# Minibinder variants against a Rhodothermus AhpC/TSA family protein

The binder covers a surface made of an exposed β-strand, a neighbouring helix and nearby loops on its target, an AhpC/TSA family protein from Rhodothermus. This surface offers backbone hydrogen bonds along the strand and a hydrophobic patch bordered by glutamates. All structures and outcomes described here are computed, and none has been measured in an experiment.

Target sequence: MMKSPTSHITRISLYLPSFVLFAWGGYLWYQKLFAAPGAPVDTSASFNTRLVAVYIGSPTCGPSNHPDLPALLRTIRTHLRAYAETHRQGVHFVGVAISRSPADGLKHLERMGPFHEVAAGGRWNSLAFRGLRAMHGGAAATPQLVLYLDAESHPRLLLRLVGVDRIRQWVQAGMPLAEPDMVLSP

Starting binder, 67 residues: FNFKIEEKRFGGLIYLVIRRPASFKKSTMAFIREAAEALLEEAKKFPDYDVVIFHRKGIVFVRLTPQ

Structure prediction before any mutation:
């Protein structure tokens, strides 16, 4: 009567996130740019496994402009750096601003930052956000915090928090990352 | 900071690109802000285009799409 573990593993592998590439602007010319002589070199230490936190917000969304949110994100970044150091993982912060004005989006991300990578403005930000919703279900709302573990280019979703109240509650609970890490367990 | 702006054209789109110079010693967010300001100012030369800004791996770029 027991179902094969393979069916659960298959569903977990559907979280392989093409939306991460959409959110970061994965155009063909972008790849050519990194292959060009003299391309910038990332000098930060890198690990086989890194913790990636994606903030998704909007300068025109009331909850994304909640006055507590910058401090909550600052607390989260401090915690995730410490967690990653303890577990010998990299840590990477990404900011996505859903906005028609890229300047307004970037200004919003400066308030919420710092971030290692950003995307601000335009319709493809909306498409990347819709792709995230289609892959994981749930509300197309801002703000969101999405946390995943990127192990050898196999990202696995750890946590998704939608709304300031959920983010605040998670911080107040001590920011638990209690697996089951079913994505990482064979 | 005095950035070099490159223009690339591909698939009917225009890209304005700044690569982080080795001499730029400030934080990543400072680079993103200063480079984005320069690119958005340059993008004013293209008033009938939608603008999206990105940063990844030490490169800030804008994509200009015709409205």
């Amino acid at each position: 009567m027991m179902k094969s573990p393979t069916s659960h593993i298959t569903r977990i592998s559907l979280y392989l996130p093409s939306f991460v590439l959409f959110a970061w602007g994965g155009y063909l010319w972008y790849q050519k740019l990194f292959a060009a002589p003299g391309a910038p070199v990332d000098t930060s230490a890198s690990f086989n496994t890194r913790l990636v936190a994606v903030y998704i917000g909007s300068p025109t969304c009331g909850p994304s402009n909640h006055p507590d949110l910058p401090a909550l994100l600052r607390t989260i970044r401090t915690h995730l750096r410490a967690y990653a150091e303890t577990h010998r993982q990299g840590v990477h912060f990404v900011g996505v601003a859903i906005s028609r004005s890229p300047a307004d989006g970037l200004k919003h991300l400066e308030r919420m930052g710092p971030f290692h990578e950003v995307a601000a403005g335009g319709r493809w930000n909306s498409l990347a956000f819709r792709g995230l919703r289609a892959m994981h279900g749930g509300a197309a709302a801002t703000p969101q915090l999405v946390l995943y573990l990127d192990a050898e280019s196999h990202p696995r979703l750890l946590l998704r928090l939608v709304g300031v109240d959920r983010i605040r509650q998670w911080v107040q609970a001590g920011m638990p990352l209690a697996e089951p890490d079913m994505v990482l367990s064979p | 900071f005095n950035f070099k702006i490159e223009e690339k054209r591909f698939g009917g789109l225009i890209y304005l690109v700044i690569r982080r110079p080795a001499s730029f010693k400030k934080s990543t967010m400072a680079f993103i802000r200063e480079a984005a300001e320069a690119l958005l100012e340059e993008a004013k030369k293209f008033p009938d285009y939608d603008v999206v800004i990105f940063h990844r791996k030490g490169i800030v770029f804008v994509r200009l799409t015709p409205q």

At the start, the binder's third strand pairs with the target strand, with backbone hydrogen bonds from I53 to target A120 and from H55 to target V118. The binder's helix lays M29, I32 and L40 against the adjoining surface, while R33 and R56 form salt bridges with target E110 and E117, respectively.

Each trial modifies the baseline, meaning the best design so far, and is compared with it. Residues belong to the binder unless marked as the target's.

## Trial 1: R19Y

R19Y, in the second strand, is predicted to be neutral. The arginine rests against target P40, whereas the tyrosine finds no lasting partner, which suggests that this contact contributes little. The baseline is unchanged.

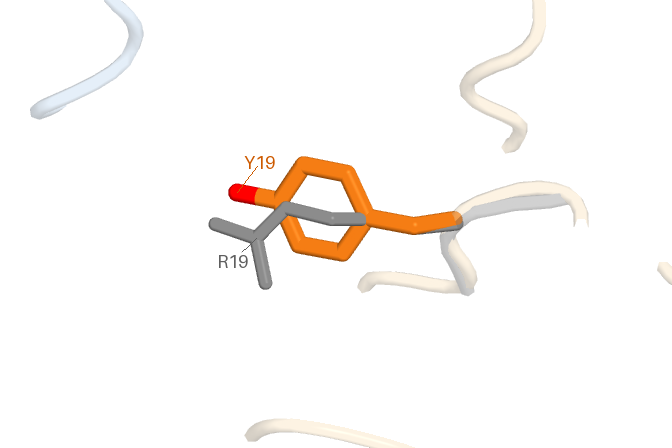
R19Y, with the old binder overlaid on the new pose, the old side chain gray and the new one orange; target residues, blue in close-ups, are too distant to appear here. Each close-up shows one of several predicted models, with close polar atoms joined by dashes; the text follows the consensus of the predictions, so the two can differ.

## Trial 2: V52I/F61L

V52I/F61L, in the third and fourth strands, leaves predicted binding about the same. V52 packs against target G122 and W124, and F61 against target Y30, while I52 only grazes target A120 and L61 target L33. The binder shifts, bringing K8 onto target W29 and R56 onto target F34, which may offset the lost packing. Neither substitution is kept.

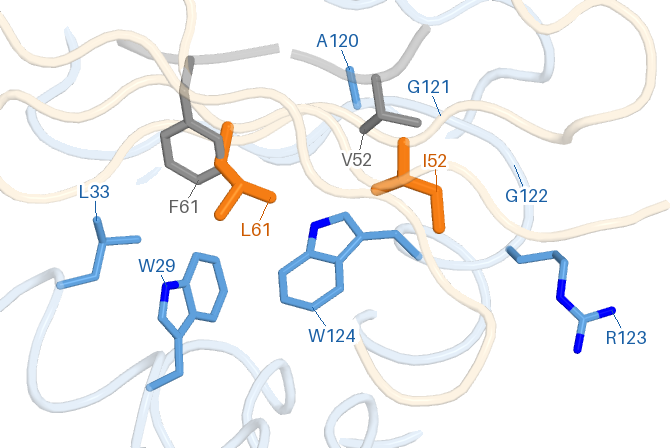
V52I/F61L, shown with target L33, A120, G122 and W124.

## Trial 3: H55Y

H55Y, in the third strand, is predicted to strengthen binding. The histidine's hydrogen bond to the backbone of target H116 gives way to tyrosine packing against that residue, and the backbone pairing with target V118 remains. The larger ring plausibly covers this end of the target strand better.

Elsewhere, R19 gains a hydrogen bond to the backbone of target L33, R56 gains one to target Y30, and R63 meets target A128. This variant becomes the baseline.

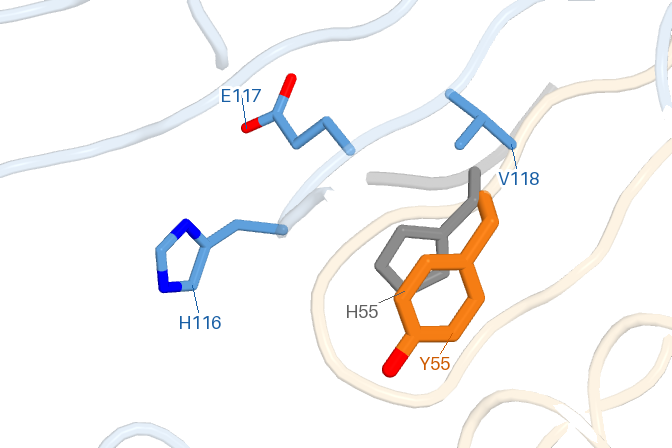
H55Y beside target H116, E117 and V118.

## Trial 4: V52E/F61Q

The pair V52E/F61Q is predicted to be beneficial. In the current baseline, V52 contacts target W24 and G121, and F61 contacts target L21 and L33. After a shift in pose, E52 lies against target G122, and Q61 just brushes target L33 and A39. The helix gains packing, M29 with target P114 and I32 with target V118, while F10 and Y15 leave target W29 and R56 loses its hydrogen bond to target Y30.

Replacing two hydrophobic side chains with polar ones may favor a pose that relies more on the binder's helix, although their separate effects are unknown. Both are carried forward.

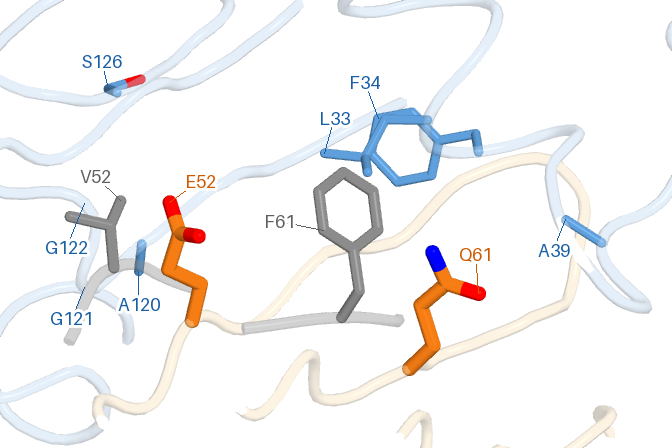
V52E/F61Q, with target L33, A39, G122 and S126 among the residues drawn.

## Trial 5: A36I

A36I, in the helix, is predicted to weaken binding greatly. The alanine makes only glancing contact with target L106, and the isoleucine variant cannot be placed reliably on the target, so its contacts are unknown. A bulky, β-branched side chain may simply not fit where the helix approaches the target. A36 stays.

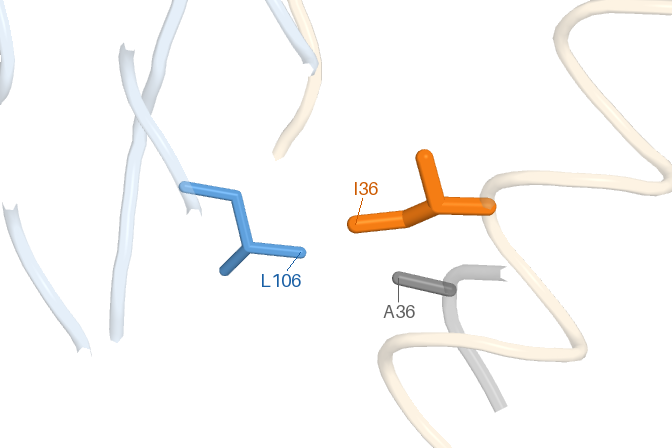
A36I and target L106.

## Trial 6: F54W/Q61W

F54W/Q61W, which puts tryptophans on the third and fourth strands, is predicted to be deleterious. F54 sits on target A119, but W54 only skims target V118, A119 and L127. W61 packs against target Y30 and F34, more contact than the glutamine makes. As the binder moves, R56 leaves target F34 and I53 gains packing with target A120. The two large rings may be hard to accommodate, though neither can be blamed alone, and the pair is dropped.

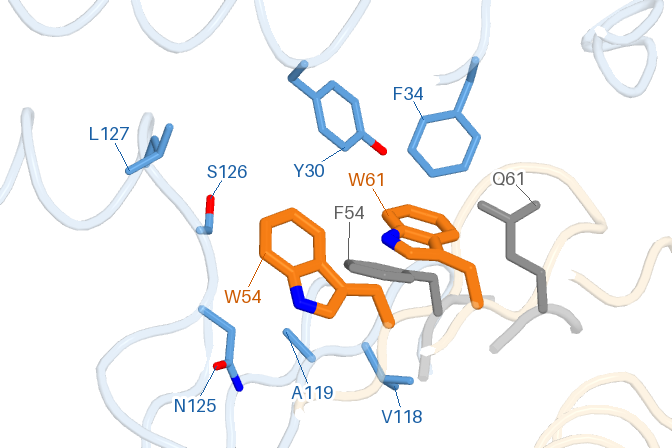
F54W/Q61W near target Y30, F34, V118, A119 and L127.

## Trial 7: F1Y/F54V

The predicted effect of F1Y/F54V is neutral. Position 1, in the N-terminal loop, has no stable target contact with either side chain. Position 54 exchanges target A119 for target F34. Meanwhile K8 reaches target P37, R63 hydrogen-bonds to the backbone of target L33, and R56 is no longer near the like charge of target R50. An aromatic ring at position 54 appears dispensable in this setting, but the baseline stands.

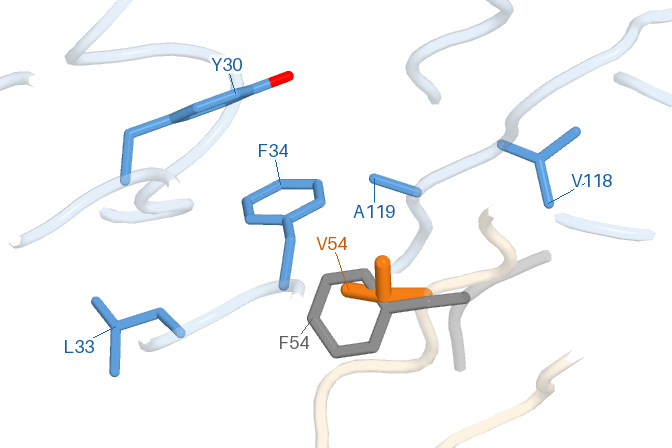
F54V, shown with target Y30, L33, F34, V118 and A119.

## Trial 8: I32F

In the helix, I32F is predicted to be strongly deleterious. The phenylalanine retains the isoleucine's contact with target V118 and adds target F34, but the pose changes. M29 loses target E110 and P114, and L40 loses target A103. The larger side chain probably pries the helix away, a cost that new hydrogen bonds from E52 to target S126 and L127, and packing of F54 against target L127, do not appear to repay. I32 is retained.

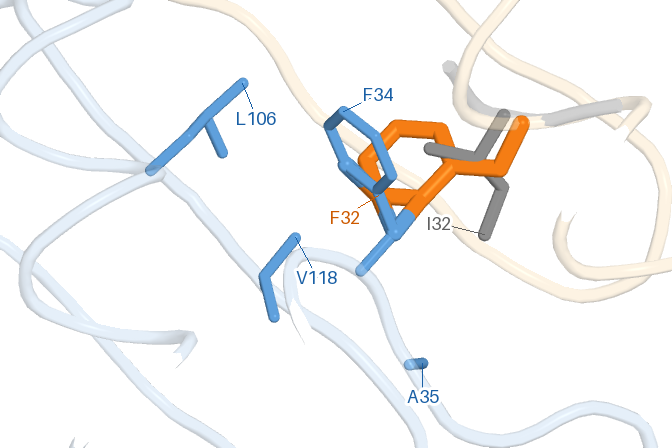
I32F with target F34, A35, L106 and V118, the old binder overlaid on the new pose.

## Trial 9: Y55I

Y55I is predicted to weaken binding. The backbone hydrogen bond to target V118 survives, but the side chain leaves target H116 for target L106 and V118. In the shifted pose, V51 pairs with the backbone of target G122 and E52 hydrogen-bonds to target S126 and L127, yet M29 loses target E110 and P114, and I32 loses target V118. As in trial 8, gains along the strand seem unable to make up for lost helix packing. The baseline keeps Y55.

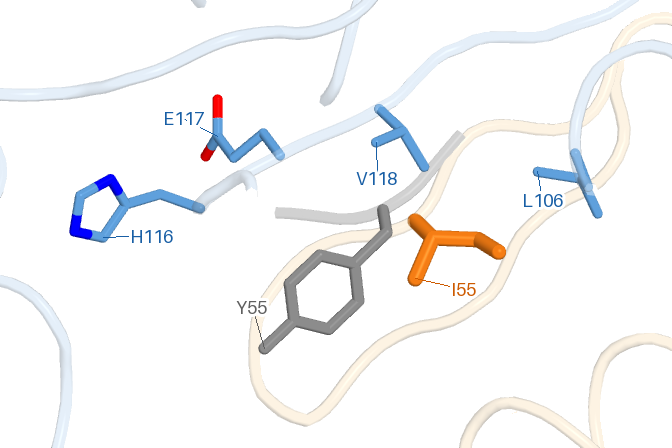
Y55I alongside target L106, H116, E117 and V118.

## Trial 10: I59M

I59M, in the fourth strand, makes little difference to predicted binding. The isoleucine packs against target P40, while the methionine scarcely reaches target P37. With a shift in pose, E52 gains a hydrogen bond to the backbone of target L127 and I53 packs against target A120, perhaps balancing the loss. The substitution is not kept.

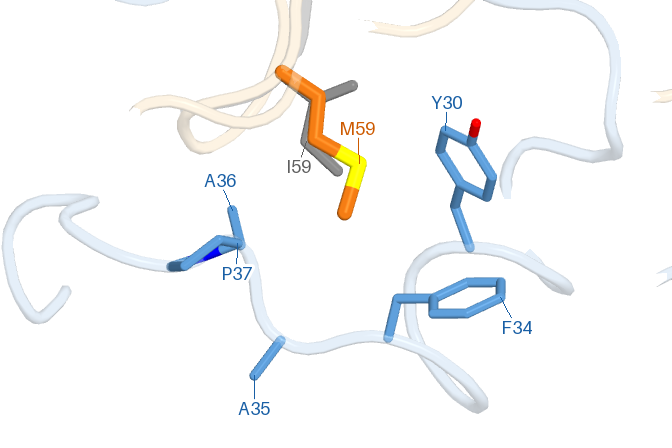
I59M near target Y30, F34 and P37, with the old binder overlaid on the new pose.

## Trial 11: I53Y

Binding is predicted to weaken sharply with I53Y, in the third strand. The isoleucine touches both target P102 and L106. The tyrosine keeps target L106 and the backbone hydrogen bond to target A120, but loses the proline as the binder shifts. A long ring with a polar tip likely fits this hydrophobic site poorly, though the contact changes alone hardly explain so large an effect. I53 stays.

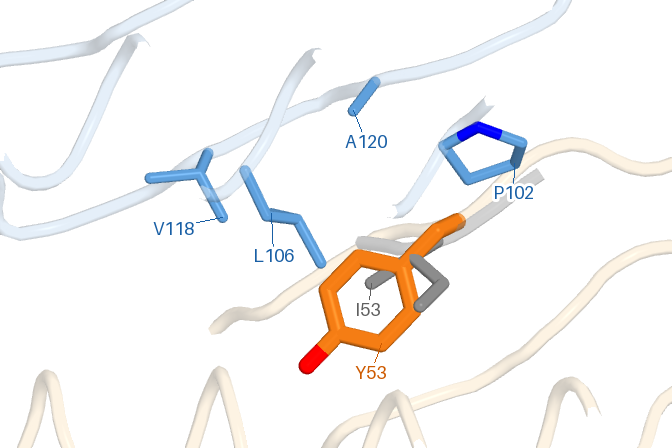
I53Y among target P102, L106, V118 and A120.

## Trial 12: M29F

M29F, in the helix, is predicted to be beneficial. The methionine lies against target E110 and P114, and the phenylalanine against target L109 and E110. A rigid, flat ring may cover the leucine and the aliphatic part of the glutamate better than a flexible chain does. The pose also shifts and R56 moves clear of target R50, possibly easing charge repulsion. This variant is the new baseline.

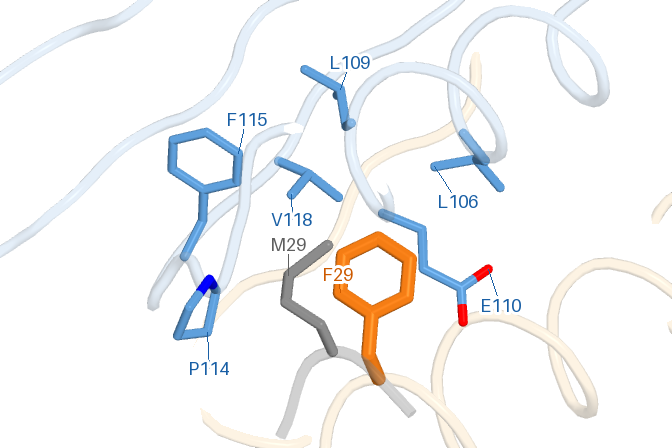
M29F, with target L106, L109, E110 and P114 among its neighbours.

## Trial 13: Y15V

Y15V, in the second strand, is predicted to be neutral. Neither side chain holds a contact with the target, which is consistent with the position tolerating a smaller residue. The binder shifts and F29 picks up target V118, without a clear benefit. Y15 remains in the baseline.

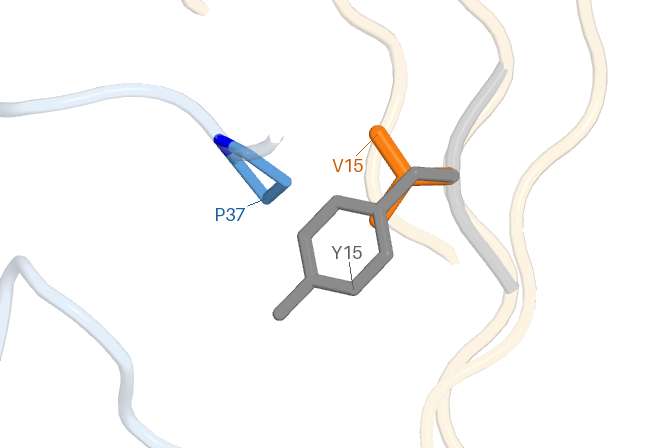
Y15V and target P37, with the old binder overlaid on the new pose.

## Trial 14: Q61M

With Q61M, predicted binding is essentially unchanged. The glutamine has no persistent target contact in this baseline, whereas the methionine packs against target L33 and F34 in an altered pose. Extra hydrophobic contact with this part of the target appears to be worth little, and Q61 stays.

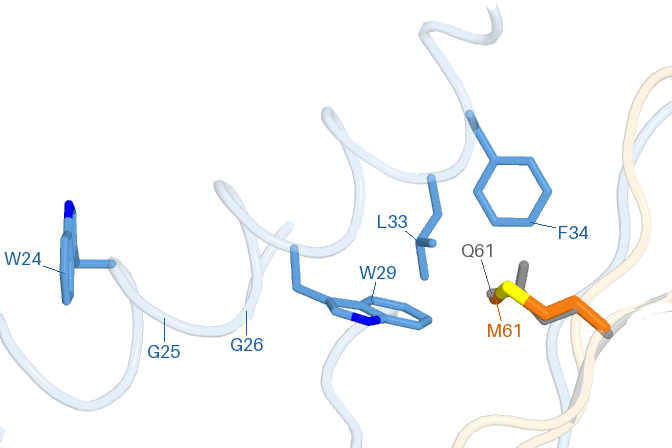
Q61M near target W24, W29, L33 and F34.

## Trial 15: R56H

R56H, in the third strand, is predicted neither to strengthen nor to weaken binding. The arginine packs against target E117 and forms a salt bridge with it. After a shift in pose, the histidine still contacts that glutamate, now with a hydrogen bond, and also meets target F34 and A35. These interactions may compensate for the lost charge pair. The baseline keeps R56.

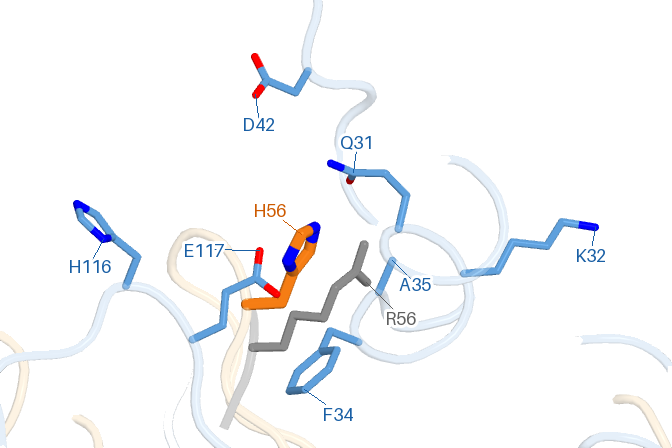
R56H, shown with target F34, A35, D42, H116 and E117.

## The best design

The overall best is the variant from trial 12. It carries M29F/V52E/H55Y/F61Q and is predicted to bind far more strongly than the starting design, with a confidently modelled interface.

Final sequence: FNFKIEEKRFGGLIYLVIRRPASFKKSTFAFIREAAEALLEEAKKFPDYDVEIFYRKGIVQVRLTPQ

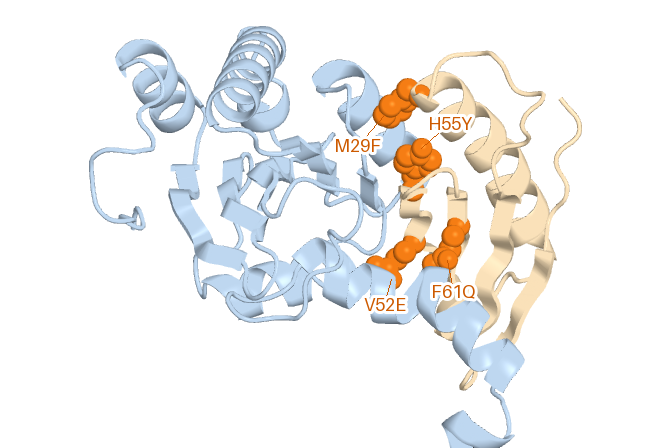
The whole final complex, with the target pale blue, the binder pale orange and the side chains that differ from the start as orange spheres.

## What this target wants from a binder

The predictions favor a strand paired with target V118 and A120, backed by a closely seated helix. Along that helix, they favor an aromatic F29 against target L109 and E110, an aliphatic I32 against target L106 and V118, and a small A36. L40 covers target P102 and A103, though no trial varies it.

On the strand, the preference is for a compact, hydrophobic I53 against target P102 and L106, and for Y55 against target H116. The polar residues E52 and Q61 are favored as a pair, with E52 hydrogen-bonding to the backbone of target L127 in the final model. R33, R56 and K57 form salt bridges with target E110, E117 and D42, respectively. Of those three, only R56 is varied, and histidine serves about as well.

The changes to avoid are added bulk at positions 32, 36 and 53, which carries the largest predicted penalties, followed by isoleucine at 55 and paired tryptophans at 54 and 61. Positions 15, 19 and 59 tolerate the substitutions tried, but show no predicted gain from them.